# Reading side-chain edits on a minibinder for a TlpA family protein

The starting design was a 70-residue minibinder that sat with its second helix against a largely nonpolar patch of loops on a TlpA disulfide reductase family protein from Mycobacteriales. All structures and binding changes here came from a computational model, and none was measured.

Target, possibly one domain of the protein: MPTLSGVMARCLGSSQPVDVGAAVAGAPTLLNLWASWCAPCREEMPVLDAYTDTPGAVRVIGVDVRDRPSSAAALVRDLNIGYPSFTDADAVAGALRAPQLLPLSYLVDTDGSVRRLPMQVLRDVDEVTETVAAALGERQRP

Starting binder: RSFLEYFEKEEDRKVLNEVFKHFPGFSFRDLSEDQKEIVYFAVQQYKEGNISFDKLLKQVERVVRESAEN

Computed backbone of the complex, before any changes:
Amino acid sequence: MPTLSGVMARCLGSSQPVDVGAAVAGAPTLLNLWASWCAPCREEMPVLDAYTDTPGAVRVIGVDVRDRPSSAAALVRDLNIGYPSFTDADAVAGALRAPQLLPLSYLVDTDGSVRRLPMQVLRDVDEVTETVAAALGERQRP
Amino acid sequence: RSFLEYFEKEEDRKVLNEVFKHFPGFSFRDLSEDQKEIVYFAVQQYKEGNISFDKLLKQVERVVRESAEN
Repeated sequence: MPTLSGVMARCLGSSQPVDVGAAVAGAPTLLNLWASWCAPCREEMPVLDAYTDTPGAVRVIGVDVRDRPSSAAALVRDLNIGYPSFTDADAVAGALRAPQLLPLSYLVDTDGSVRRLPMQVLRDVDEVTETVAAALGERQRP
Repeated sequence: RSFLEYFEKEEDRKVLNEVFKHFPGFSFRDLSEDQKEIVYFAVQQYKEGNISFDKLLKQVERVVRESAEN
């Protein structure tokens, strides 16, 4: 399984690079790979934002790839997205060995294990909830 | 999961068949389940107008090359 420890990225709005593995530690995290030029990503991001408001939602962090940081920042403002994103974060996609298709979502569990979620455009909060719950349930099976 | 289970619609099969003309001797059944999902998603993104045919071809090419190396 890929590891995010030692992978450096910066959050939108910050000049401080962080270790991505440390940033996702301590709680299950949905990493959403996106770009400002990606039309289905633009459709999905408000759904993810609404999901973060639901009880029991896992932490959501965006991963902006193959994009200009200024364009990424503009989209986040235009869509009024409340969850954080890494910007200029191609190193994260590389560490995940992500295919070059967008959008993609990965679930990082508390033990650091990483799983790619089913490749689909997430269309509503129930779909996000069900997909995340199924992924967490599979990891917790004896 | 078989080719027909992924590509039940005739239009989807036509798209993938055009792509595979560029990879003679290659079989979809030889792909891992992960690789099959990548190809399926790429076809859907192409049909939705989100990627070009050239981009779809590049995605399948990468999958085929990885499969041949294993």

On binder helix 2, I38, F41 and A42 covered target P99, L101, L102, M119 and Q120. Binder D34 and E37 formed salt bridges with target R116, and E37 also hydrogen-bonded to the backbone of target M119. From helix 3, Q59 and R62 reached target Q100, while binder loop residue N50 rested on target P40.

## 1. K9D, S32N and R65E

This mutant changed binder K9 and S32 in loops and R65 in helix 3, none in steady contact with the target. Predicted affinity was essentially unchanged. The replacements made no lasting contacts either, which probably explains why even charge reversals mattered little. The edits were not kept.

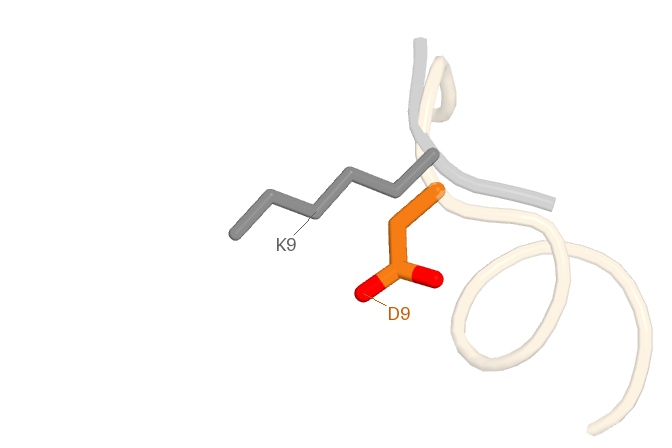
K9D has no target residue near enough to draw; close-ups show old side chains in gray, new ones in orange and target residues in blue. The close-ups each come from a single predicted structure, whose polar contacts are dashed; some don't hold up in repeat predictions, and the text doesn't count them.

## 2. I38L

Binder I38, on helix 2, lay against target P99 and M119. With leucine there, the mutant scored below the starting design and could not be placed reliably. Leucine is similarly hydrophobic but branches farther from the backbone, so shape may have been the problem.

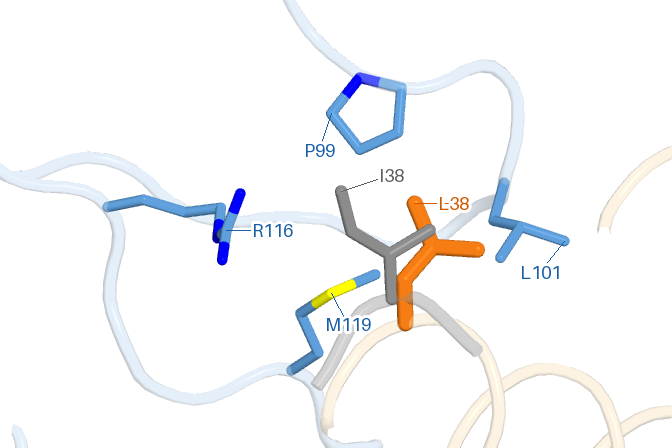
I38L beside target P99, L101, R116 and M119.

## 3. D34N, F41L and K55H

Binder D34 paired with target R116, F41 nestled among target L101, L102, M119 and Q120, and K55 on helix 3 grazed target Q100. Predicted affinity fell sharply from the start. No dependable pose emerged, and this mutant alone could not separate the effects of losing the acid, the ring and the lysine.

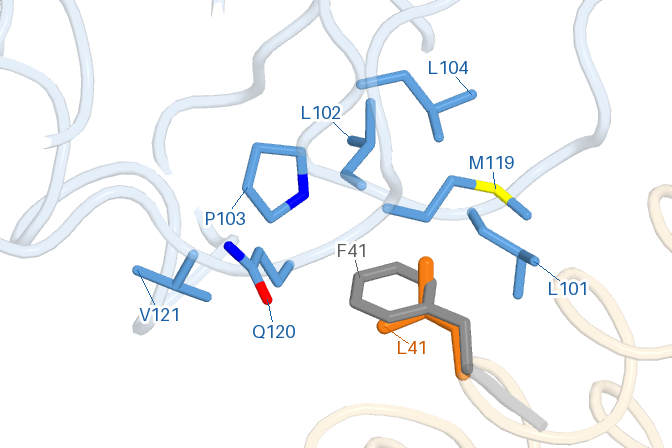
F41L from this combination, with target residues including L101, L102, M119 and Q120.

## 4. F41L

Here the only edit was to binder F41, the helix 2 ring lying between the target's L101 and M119 loops. The modelled interface deteriorated greatly relative to the start, and the pose was uncertain. This edit was therefore sufficient for a large loss, probably because leucine could not fill the space of a broad aromatic ring.

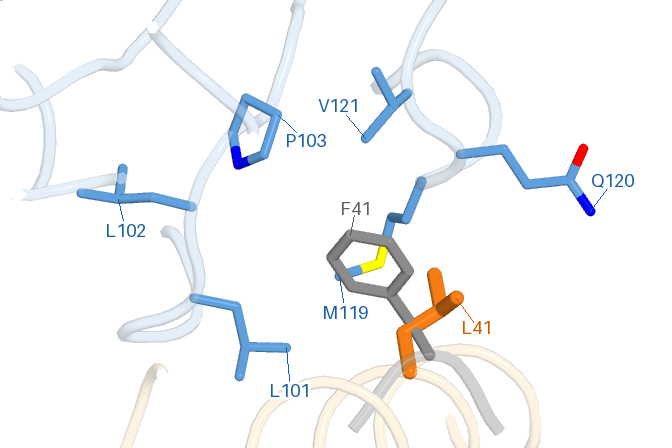
F41L amid target L101, L102, P103, M119, Q120 and V121.

## 5. I38V, F41L and I51L

The same ring replacement came with edits to binder I38, which touched target P99 and M119, and loop residue I51, which brushed target L101. This mutant scored far below the starting design, with no trustworthy placement. F41L could account for that by itself, so little could be learned about its companions.

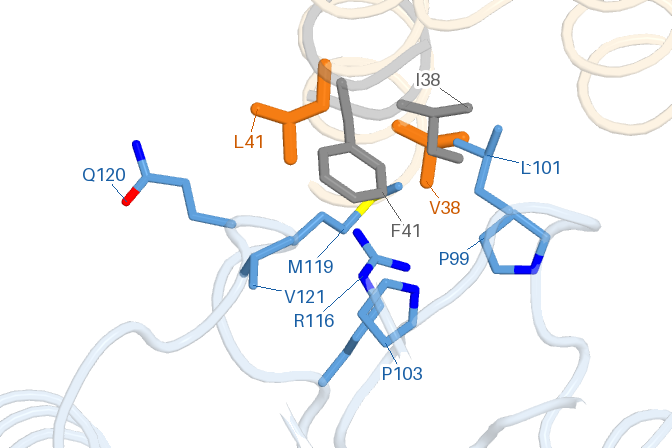
F41L and I38V near target residues including P99, L101, M119 and Q120.

## 6. Q45V

Binder Q45, farther along helix 2, made glancing contact with target P40, L102 and V121. Valine there made predicted affinity fall from the starting level. Its contacts could not be established, but a short nonpolar side chain may have lacked the reach or polarity suited to this edge.

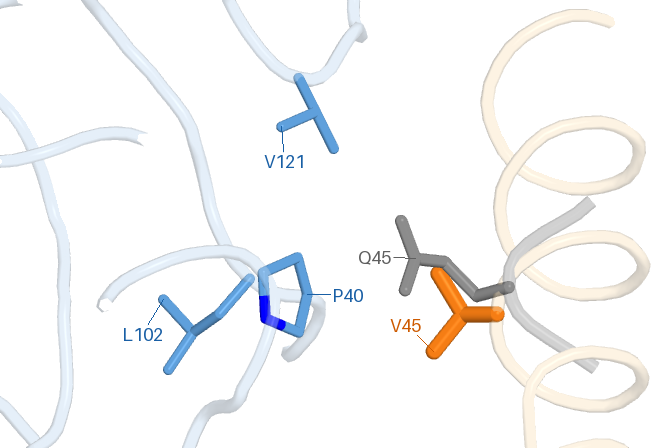
Q45V with target P40, L102 and V121.

## 7. A42W

The methyl group of binder A42, on helix 2, sat against target L101. The tryptophan mutant scored far below the start. The model found no convincing arrangement, plausibly because the bulky indole kept the helix from approaching the target loop.

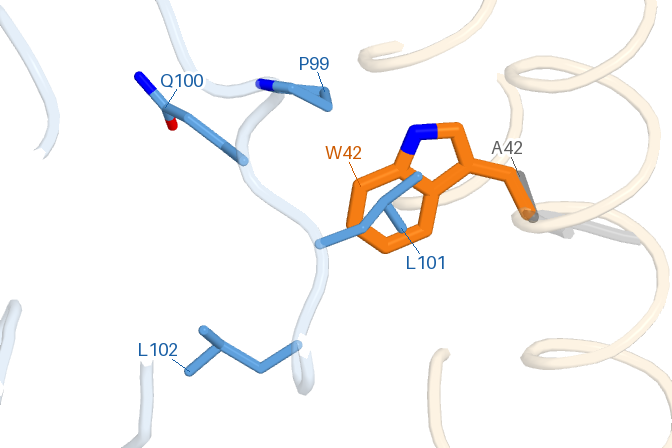
A42W laid onto the earlier design's pose, beside target P99, Q100, L101 and L102.

## 8. D34Q

Glutamine replaced binder D34, the helix 2 acid paired with target R116. Against the starting design, predicted affinity fell steeply, and the binding geometry was unresolved. Losing negative charge near the arginine was a likely contributor, although the longer side chain could also have mattered.

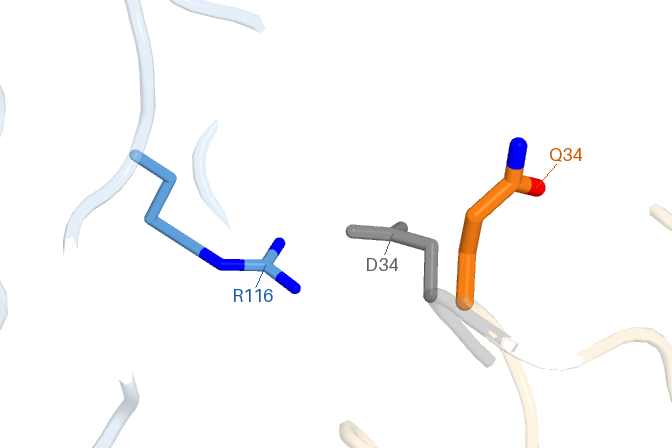
D34Q overlaid on the earlier design's pose, with target R116.

## 9. F41V

This mutant put valine in place of binder F41, which contacted target L101, L102, M119 and Q120. The modelled interface deteriorated severely compared with the start. There was no reliable pose to inspect, but valine, shorter still than leucine, presumably could not span the loops.

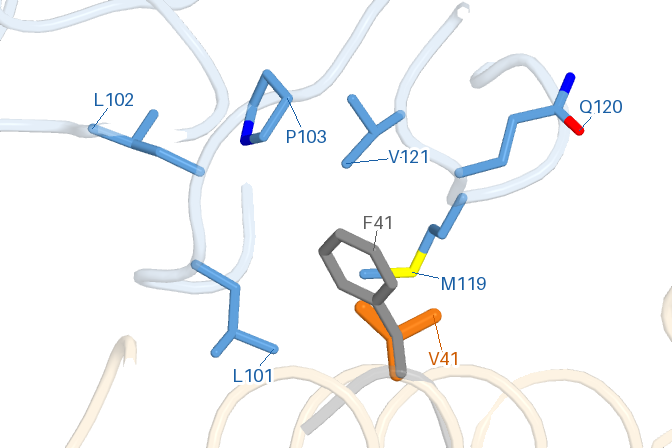
F41V superimposed on the earlier design's pose, among target L101, L102, P103, M119, Q120 and V121.

## 10. A42I

Binder A42, facing target L101, became isoleucine. Predicted affinity fell far below that of the start, which remained the best design so far. Placement was again doubtful. Together with the tryptophan result, this suggested too little room for a large side chain, however hydrophobic.

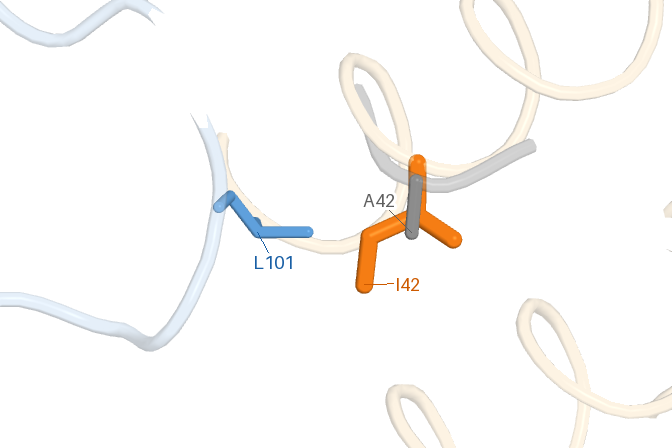
A42I opposite target L101.

## 11. Q59V

Binder Q59, on helix 3, hydrogen-bonded to the backbone of target Q100 and leaned on target L101. With valine, the modelled interface improved over the start, and the edit was carried forward.

V59 kept the L101 contact, while binder K55 now lay against target Q100 and bonded to its backbone. A compact nonpolar group probably suited the leucine, with the lysine taking over the polar role.

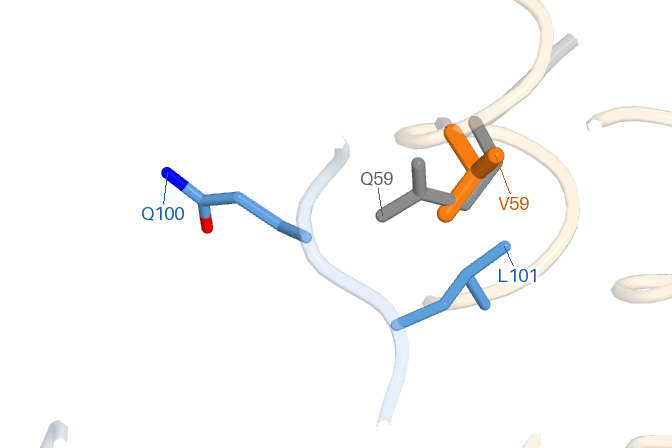
Q59V next to target Q100 and L101.

## 12. K36L

Binder K36 sat on helix 2 without any persistent target contact. The leucine mutant scored above the Q59V design and became the best design so far. L36 had no steady partner on the target either, so contacts did not explain the gain. An indirect effect on the helix was possible.

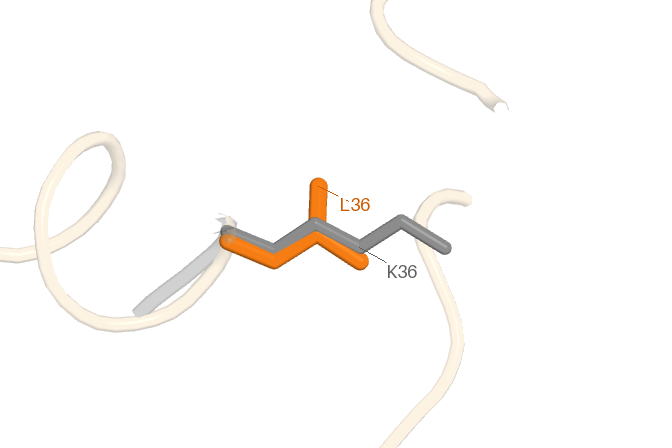
K36L, with no target residue within drawing range.

## 13. I38V, A42G and R62D

In the best design so far, binder I38 touched target P99, R116 and M119, A42 met target L101, and R62 on helix 3 hydrogen-bonded to the backbone of target A98. Predicted affinity rose, and all three edits were kept.

V38 still covered target P99 and M119, whereas G42 only skimmed target L101 and D62 hardly reached target Q100. Binder D34 lost its salt bridge to target R116, so that pairing was apparently dispensable here. Smaller side chains may have let the helices settle more favorably, but no single edit could be credited.

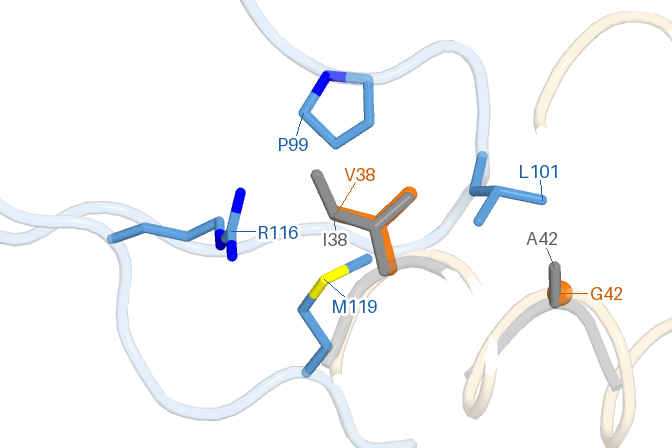
I38V and A42G with target P99, L101, R116 and M119.

## 14. R65K

Lysine replaced binder R65, a helix 3 residue with no stable hold on the target. The mutant scored about level with the best design so far and was set aside. K65 was equally unengaged, suggesting little role for this position in recognition.

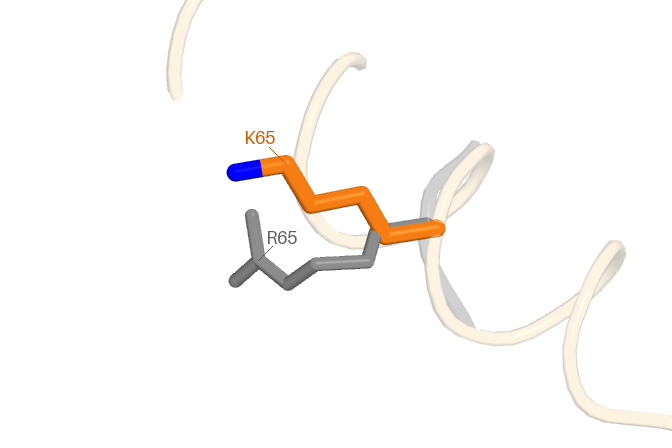
R65K, with no target residue close enough to show.

## 15. F41M

Binder F41 now contacted target L101, M119, Q120 and V121. With methionine, predicted affinity fell relative to the best design so far, so phenylalanine stayed.

M41 retained target M119 and Q120 but lost L101 and V121. Binder Q45 gained a hydrogen bond to the backbone of target L102, and binder E69 a salt bridge with target R97, evidently without compensating. A flexible chain seemed to replace only part of the ring's packing surface.

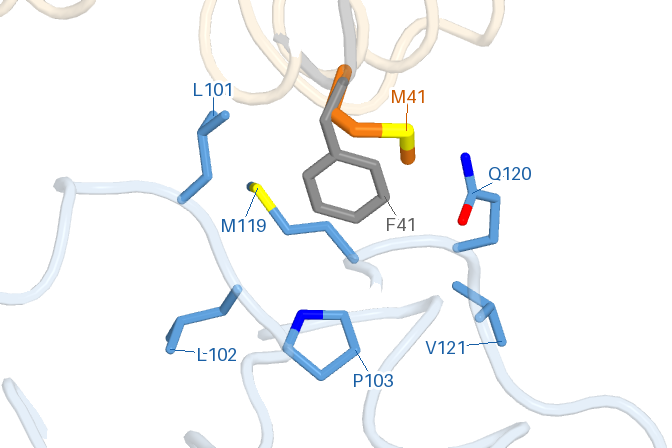
F41M surrounded by target L101, L102, P103, M119, Q120 and V121.

## 16. L4E

Binder L4, in a loop near the N terminus, had no consistent target contact. Glutamate left the modelled interface about as good as that of the best design so far, and was not adopted. E4 found no steady partner, probably because it lay away from the binding face.

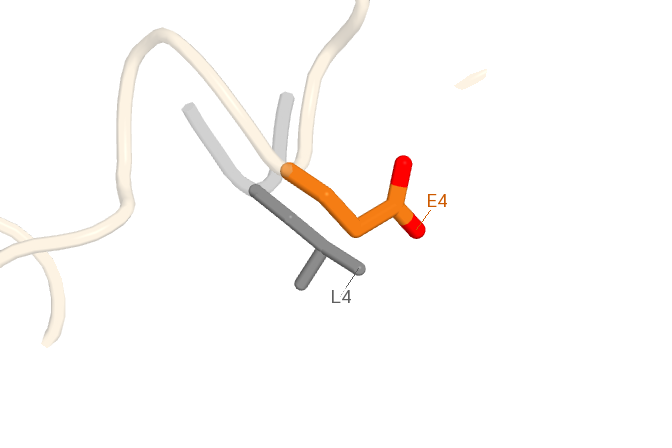
L4E, with no target residue near enough to appear.

## What this target wants from a binder

The best design overall was mutant 13, carrying K36L, I38V, A42G, Q59V and R62D. It scored far above the start, and its interface was predicted with confidence.

Final binder: RSFLEYFEKEEDRKVLNEVFKHFPGFSFRDLSEDQLEVVYFGVQQYKEGNISFDKLLKVVEDVVRESAEN

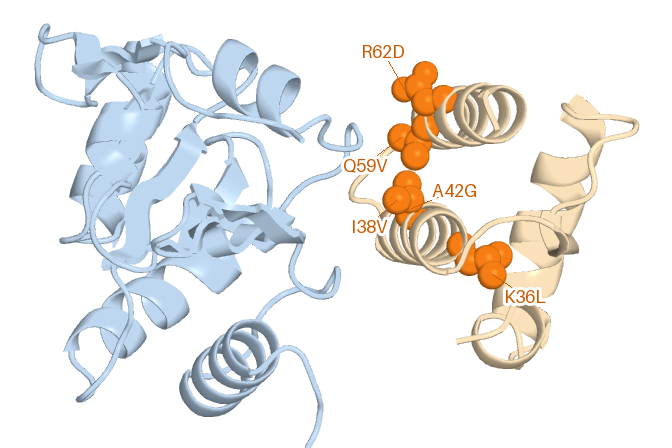
The final complex, with the target pale blue, the binder pale orange and side chains that differ from the start as orange spheres.

The predictions favored a closely fitted nonpolar center: phenylalanine at binder position 41 spanning target L101 and M119, a beta-branched residue at 38 against target P99 and M119, and valine at 59 against target L101. Binder position 42 suited something tiny, either alanine or, alongside other edits, glycine.

Around that center, they favored polar partners. Binder E37 paired with target R116 and bonded to the M119 backbone, binder D34 ended with a backbone hydrogen bond to target R116, binder K55 engaged the target Q100 backbone, and binder N50 met target P40. Leucine at binder 36 helped without steady contact.

The predictions argued against replacing the binder's F41 ring with an aliphatic chain or adding bulk at 42, and against leucine at 38, valine at 45 and glutamine at 34.